The target was an acylneuraminate cytidylyltransferase family protein from Alphaproteobacteria.

Target sequence: MKLAAVIVSRKDSVRIQYKSRKKIKNQSLVERKISQLKKVKSLNKIYLGTNDLSLKKLSKKYKINFVKRENKYCDEKKTSANQMVKNMLKFVDADIILWAHPTNPFIDHKIYEKAIKLFKRSTKKFDSLFSATLIKNHFWSHKKKPINHNPFSKKHIVSSKLPAIFAQNGGIFIRFKKDMIKDGRFVGNKPYIFSVNEIEGWDLDHPWQLETARTLVKFKYVK

Starting minibinder sequence: SGRYGTVRLRVRRSEIRHALRFFSELAERLGLDPGDPDAYQINVFRLGRNRYLVQFVFDQRKIKN

Modelled complex:
Amino acid sequence: MKLAAVIVSRKDSVRIQYKSRKKIKNQSLVERKISQLKKVKSLNKIYLGTNDLSLKKLSKKYKINFVKRENKYCDEKKTSANQMVKNMLKFVDADIILWAHPTNPFIDHKIYEKAIKLFKRSTKKFDSLFSATLIKNHFWSHKKKPINHNPFSKKHIVSSKLPAIFAQNGGIFIRFKKDMIKDGRFVGNKPYIFSVNEIEGWDLDHPWQLETARTLVKFKYVK
Amino acid sequence: SGRYGTVRLRVRRSEIRHALRFFSELAERLGLDPGDPDAYQINVFRLGRNRYLVQFVFDQRKIKN
């Protein structure tokens, strides 16, 4: 079966201007992700989909497939995420999709190989895989109700004994193309939850998260 | 939600000082005033034998890039 990685990016971002061009260790987020995926031996193909045509040079440098995305599919006000995914996958020749966001800069090739191996061995039971971090906190719903604890119990429960909750981090999505292109969703009805730590799963959505990522590199918590 | 940010490091006892320096550097890079008690906190929790959580919690409205 052919396995392809898919990277999408767009020219502009709402919270971090030109996010795909921001750098960690002198590489843009997009270039960094391409470099990481090129080291994944289990991948047959890598696709870069973007409306930023200046990135075509990266596809040539790393010998990967370039897909020009129409601007409407890069605009969340005009096109749903599901429609974007369906459209992008029309250009991808593969049986299994690894969707890899450049905004999770610390998912490296070793982590991708583990996730791919687990997905391929688990397809009898699971139809998709996503990465998450296991978190033990006192969680409350937005309706001000406890989710994983009883604050009215006479028994005091320390945080180390709370039921843990997986927090999806967007770093890894693996699914069969036939299913992903059908509904435009990364996650099926029977997902395998692939655990990573909070640093590995670090997501760049706000400027402070980018600054945190750069500081993590400076202090040698990540490479 | 959108008001507070949190960063957590899980470290051994010998690594606590390095984690505290990391968070001091991060606070400086974010422009958070160490003299403002409402800007941020750095907390240290023991999780077990030689296992610690160093937690940075800050008010995103106090960031001064």

Every structure and binding outcome below is a prediction drawn from a modeled interface, not a measurement.

The R29E form of the binder was predicted to grip the target far less tightly than the starting design. R29, on the binder's first helix, had formed a salt bridge with target E211 and a hydrogen bond to target T215, while resting against both. Glutamate lost these contacts and set a negative charge beside E211. Although arginine had itself lain near a like charge, target K218, the pairing with E211 apparently mattered more. R29 was kept.

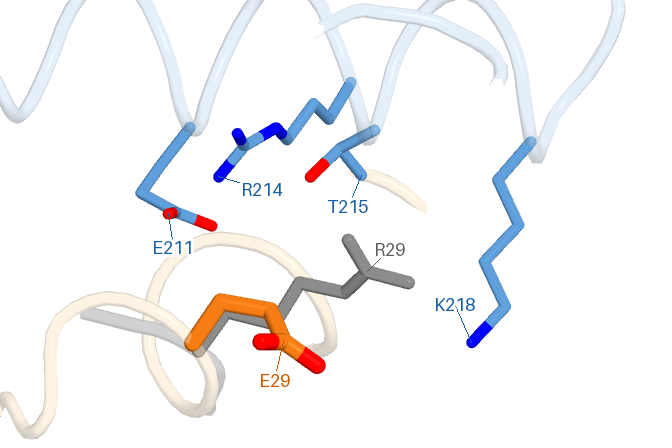
R29E is shown near target E211, R214, T215 and K218, with the old side chain gray, the new one orange and target residues blue. Throughout, dashed lines are the polar contacts of just the one model drawn; the description keeps to bonds found in a majority of the models.

F56M+Q60E, compared with the starting design, was predicted to enhance affinity. Binder position 56, on the third strand, made no lasting target contact with either side chain. At loop position 60, glutamine had only grazed target W208, whereas glutamate packed against it. Elsewhere, binder E25 lost contact with target T215. The closer fit at W208 offered one explanation, but this step could not divide the credit. Both changes were carried forward.

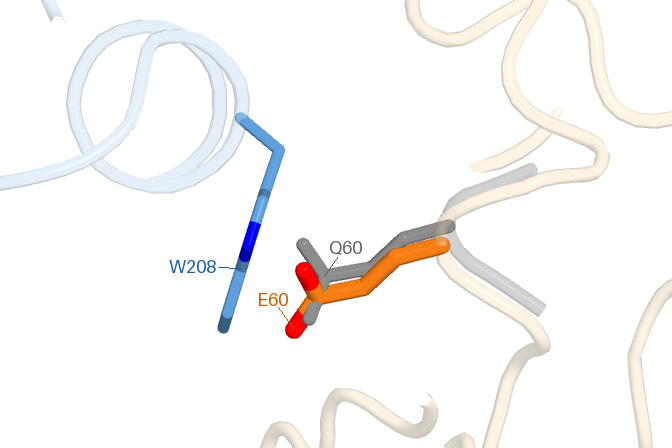
Q60E is shown beside target W208.

The next step tested Q55R, and the computed verdict was a gain over the best design so far. Neither glutamine nor arginine at this third-strand position touched the target consistently, so the contacts did not explain the improvement. Q55R joined F56M and Q60E in the best design so far.

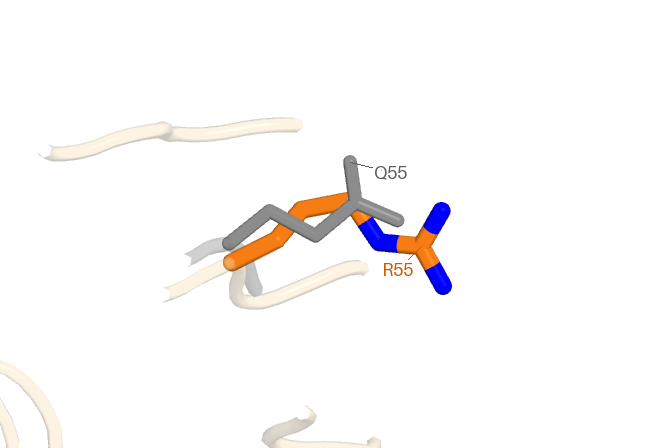
Q55R is shown with no target residue close enough to draw.

After F58L, the binder showed roughly the same predicted affinity as the best design so far. Leucine, on the third strand, lay against target W208 as phenylalanine had, suggesting that a hydrophobic side chain could serve here without an aromatic ring. The change was not adopted.

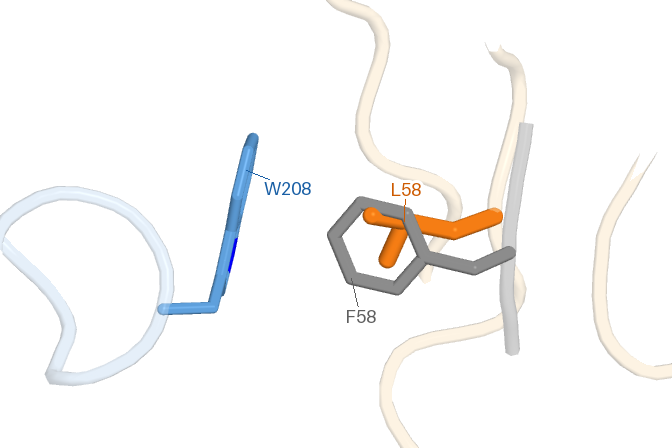
F58L is shown beside target W208.

In silico, the affinity of the E28R+E60R variant was about on par with the best design so far. Helix position 28 had no steady contact before or after. Binder E60 had packed against and hydrogen-bonded to target W208, while arginine made both kinds of contact with target H206 instead. Binder E25 also stopped packing against target K218. One loop contact may have compensated for the other, and neither change was kept.

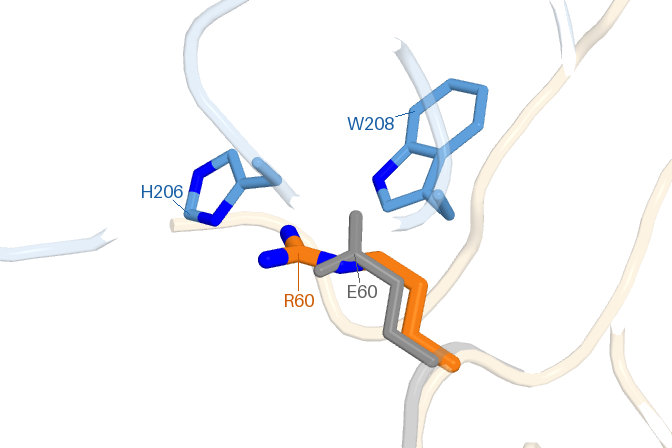
E60R is shown with target H206 and W208.

Swapping in G2E+F23H left a binder predicted to be about as good as the best design so far. Neither loop position 2 nor helix position 23 engaged the target steadily in either form, which probably explained the tolerance. Binder L26 picked up a contact with target E211 without evident benefit, and the pair was set aside.

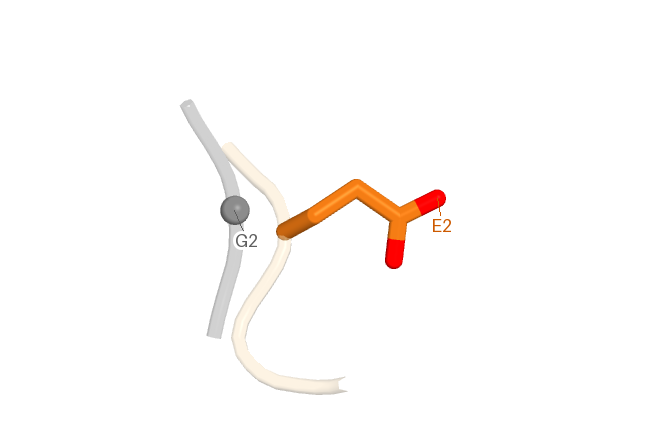
G2E is shown with no target residue near enough to include.

The R21A form was predicted to hold the target about as tightly as the best design so far. Both side chains at this helix position merely brushed target F219. Since trimming a long, charged residue to a methyl group made little difference, R21 seemed to contribute little to the interface. The change was not retained.

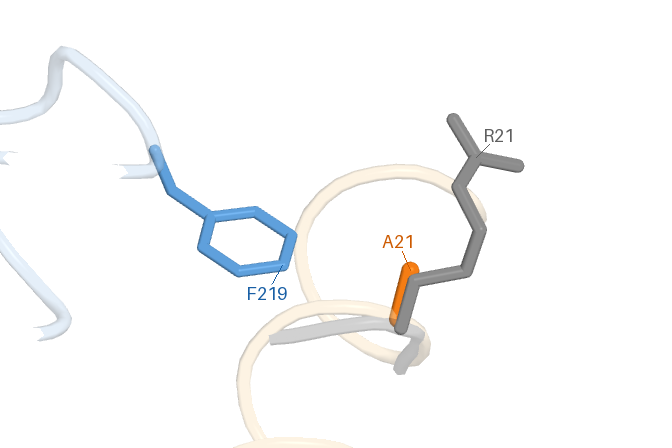
R21A is shown near target F219.

E25R+I63L, compared with the best design so far, was predicted to reduce affinity. On the binder's helix, E25 had formed a salt bridge with target K218 and leaned against K218 and F219. Arginine still reached F219 but brought a positive charge close to the lysine. In the binder's loop, L63 preserved the isoleucine's contact with target W208, although E60 no longer packed there. Charge repulsion was the likelier cause, but the changes were not tested separately. Both were discarded.

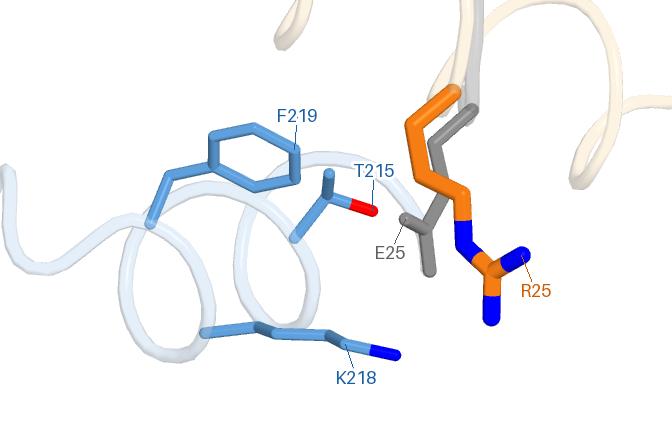
E25R is shown with target T215, K218 and F219.

For V7R, the computed verdict was a large loss against the best design so far. V7, on the binder's first strand, had sat against target T212. With arginine, the modeled placement was too uncertain for new contacts to be read. A site suited to a compact hydrophobic residue plausibly could not accommodate a long, charged one, and valine stayed.

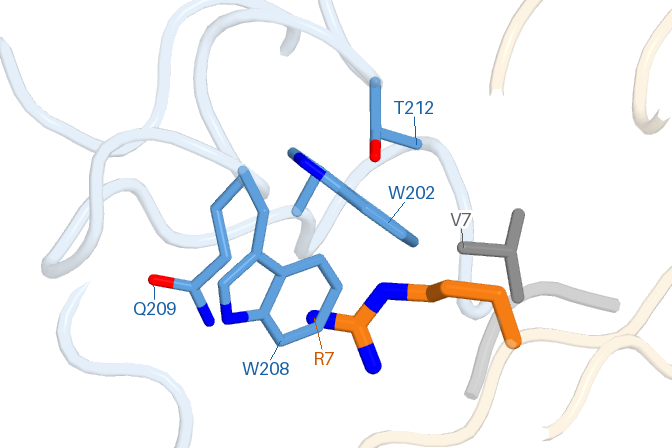
V7R is shown with target W202, W208, Q209 and T212.

After G2E+N43S, predicted affinity remained about level with the best design so far. This time E2, in a binder loop, formed a hydrogen bond to target H206, while position 43 on the second strand remained without steady contact. A hydrogen bond from a flexible segment often barely repays the cost of displacing water and restricting motion, which may have applied here. Neither change was carried forward.

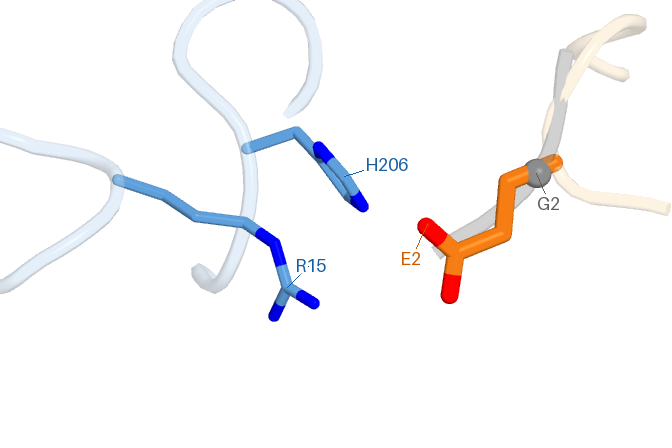
G2E is shown with target R15 and H206.

In silico, the affinity of the F22L+F58Y variant declined sharply relative to the best design so far. Binder F22, on the helix, had nestled among target T215, L216, F219 and Y221. Leucine touched the same residues, and binder Y58 still met target W208, but nearby contacts shifted. Binder H18 traded its hydrogen bond to Y221 for one to the backbone of F219. Binder R29 lost its packing against target E211 and its hydrogen bond to T215, while binder L26 gained contact with E211. The smaller leucine might have filled its site less well, or the tyrosine hydroxyl might have disturbed how the binder sat. The pair was dropped.

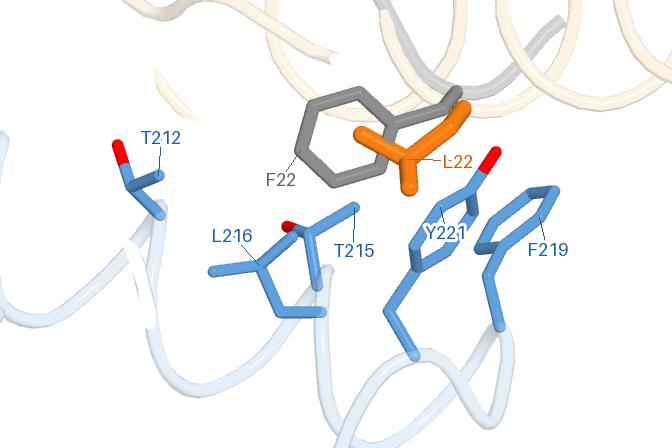
F22L is shown among target T212, T215, L216, F219 and Y221.

Swapping in F22V+E25D gave a binder predicted to be far weaker than the best design so far. Of the phenylalanine's target partners, valine reached only F219. Aspartate kept the salt bridge to target K218 and the contact with F219, but packed against T215 instead of K218. Binder H18 again moved its hydrogen bond to the F219 backbone. Among other binder residues, L26 exchanged target T215 for E211, R29 stopped packing against E211, and V11 gained contact with target Y221. With the salt bridge intact, lost bulk at position 22 seemed the more probable cause, though it was not isolated. Neither change was kept.

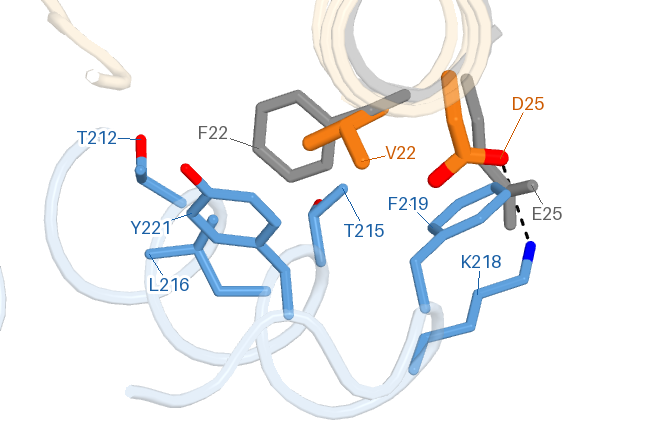
F22V+E25D is shown with target T212, T215, L216, K218, F219 and Y221.

The E60Q form, which restored the original loop residue, was predicted to grip about as tightly as the best design so far. Glutamine lost the hydrogen bond to target W208 but still packed against it. Neither that bond nor the negative charge therefore appeared essential in this background, which cautioned against crediting the earlier F56M+Q60E gain to glutamate alone. E60 remained in place.

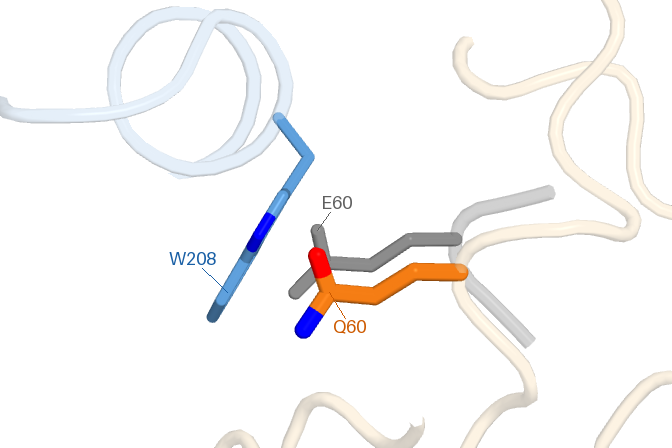
E60Q is shown beside target W208.

L26S, compared with the best design so far, was predicted to reduce affinity greatly. Leucine had extended from the binder's helix to cover target T212 and T215, whereas serine scarcely reached T215. Threonine carries a methyl group as well as a hydroxyl, so it can offer a hydrophobic partner useful surface. Serine was probably too short and polar to use it, and L26 was retained.

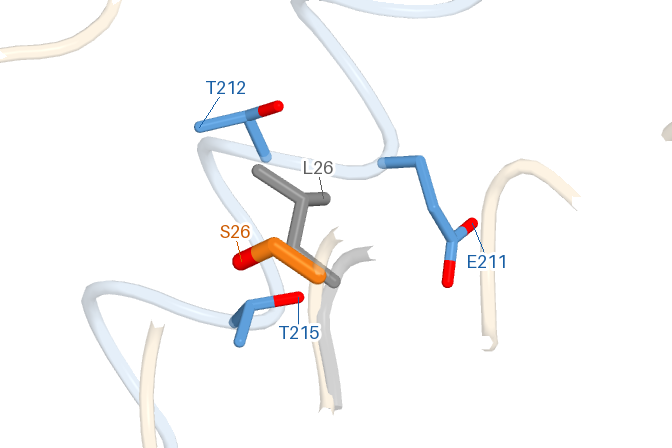
L26S is shown with target E211, T212 and T215.

For H18K+F58Y, the computed verdict was a large loss against the best design so far. H18, on the binder's helix, had packed against target F219 and Y221 and hydrogen-bonded to Y221. Lysine engaged only F219, through packing and a hydrogen bond to its backbone. Binder Y58 stayed against target W208, but binder R29 lost its salt bridge and packing with target E211 and its hydrogen bond to T215. Both variants containing F58Y had thus fared poorly and disturbed R29, casting suspicion on tyrosine without isolating its effect. The pair was rejected.

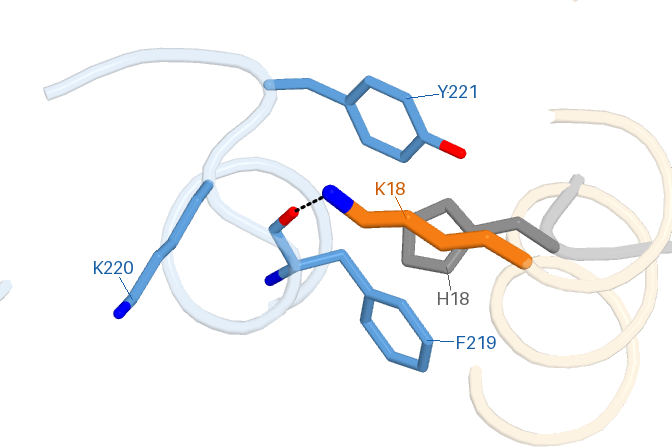
H18K is shown with target F219, K220 and Y221.

After A19M+E25V, the binder showed a large drop in predicted affinity relative to the best design so far. Both changes lay on the helix. Methionine packed against target Y221, which alanine had hardly touched, while binder L9 shifted from Y221 to target I199. Valine kept contact with target F219 but lost the salt bridge and packing with K218. The missing charge pair, crowding around Y221, or both could have been responsible. Neither change was adopted.

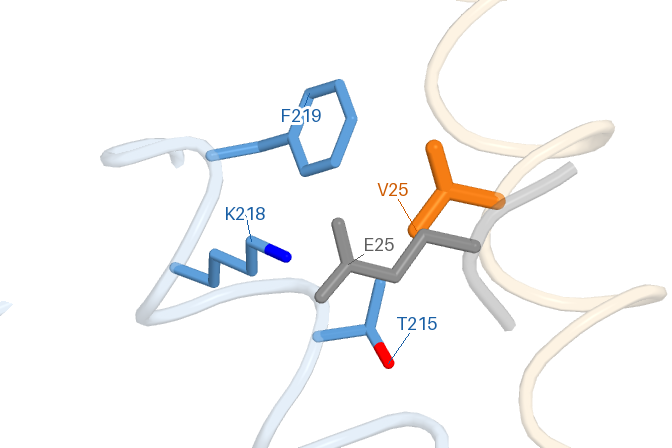
E25V is shown with target T215, K218 and F219.

In silico, the H18E variant's affinity was about equal to that of the best design so far. Glutamate still rested against target F219 but gave up both the packing and the hydrogen bond with Y221. Those contacts therefore seemed dispensable, and their loss alone was unlikely to explain the H18K+F58Y result, leaving the lysine itself or the tyrosine as candidates. H18E was not kept.

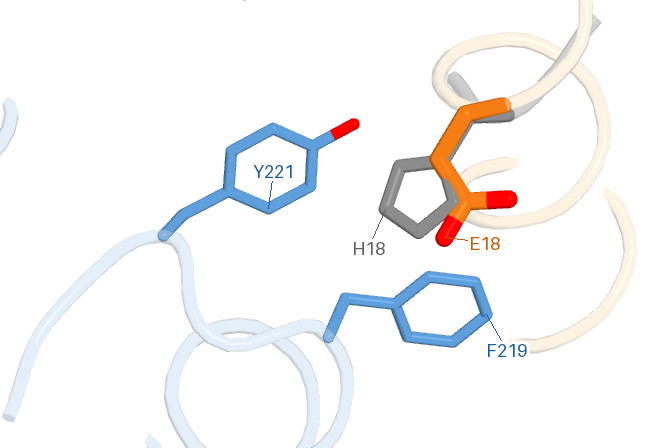
H18E is shown with target F219 and Y221.

The best design overall was Q55R+F56M+Q60E, which had a confidently modeled interface and was predicted to bind better than the start.

Final sequence: SGRYGTVRLRVRRSEIRHALRFFSELAERLGLDPGDPDAYQINVFRLGRNRYLVRMVFDERKIKN

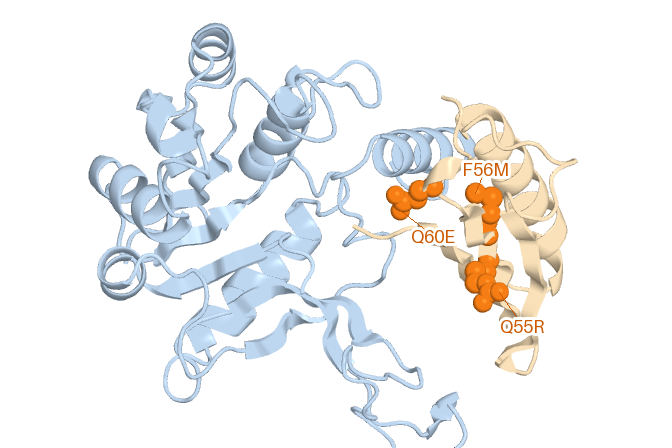
The final complex is shown with the target pale blue, the binder pale orange and the side chains of Q55R+F56M+Q60E as orange spheres.

Taken together, the predictions favored a binder that covered the target's helix from W208 to F219 with hydrophobic side chains and matched its charges. The clearest evidence, from single changes, supported a compact V7 against target T212, a larger hydrophobic L26 across T212 and T215, and a positive R29 facing E211. Paired changes suggested a bulky aromatic F22 among target T215, L216, F219 and Y221, and an acidic residue at binder position 25 opposite K218. Binder L30, F58, E60 and I63 surrounded target W208, with leucine tolerated at 58 and glutamine at 60. Binder R55 was favored and M56 accompanied a gain, although neither made steady contact.

The predictions disfavored placing like charges opposite target E211 or K218, putting a long, charged residue at binder position 7, and shrinking L26 to a small polar one. Less certainly, they argued against smaller residues at binder position 22, valine at 25, methionine at 19 and tyrosine at 58. Added hydrogen bonds to target H206 brought no predicted advantage.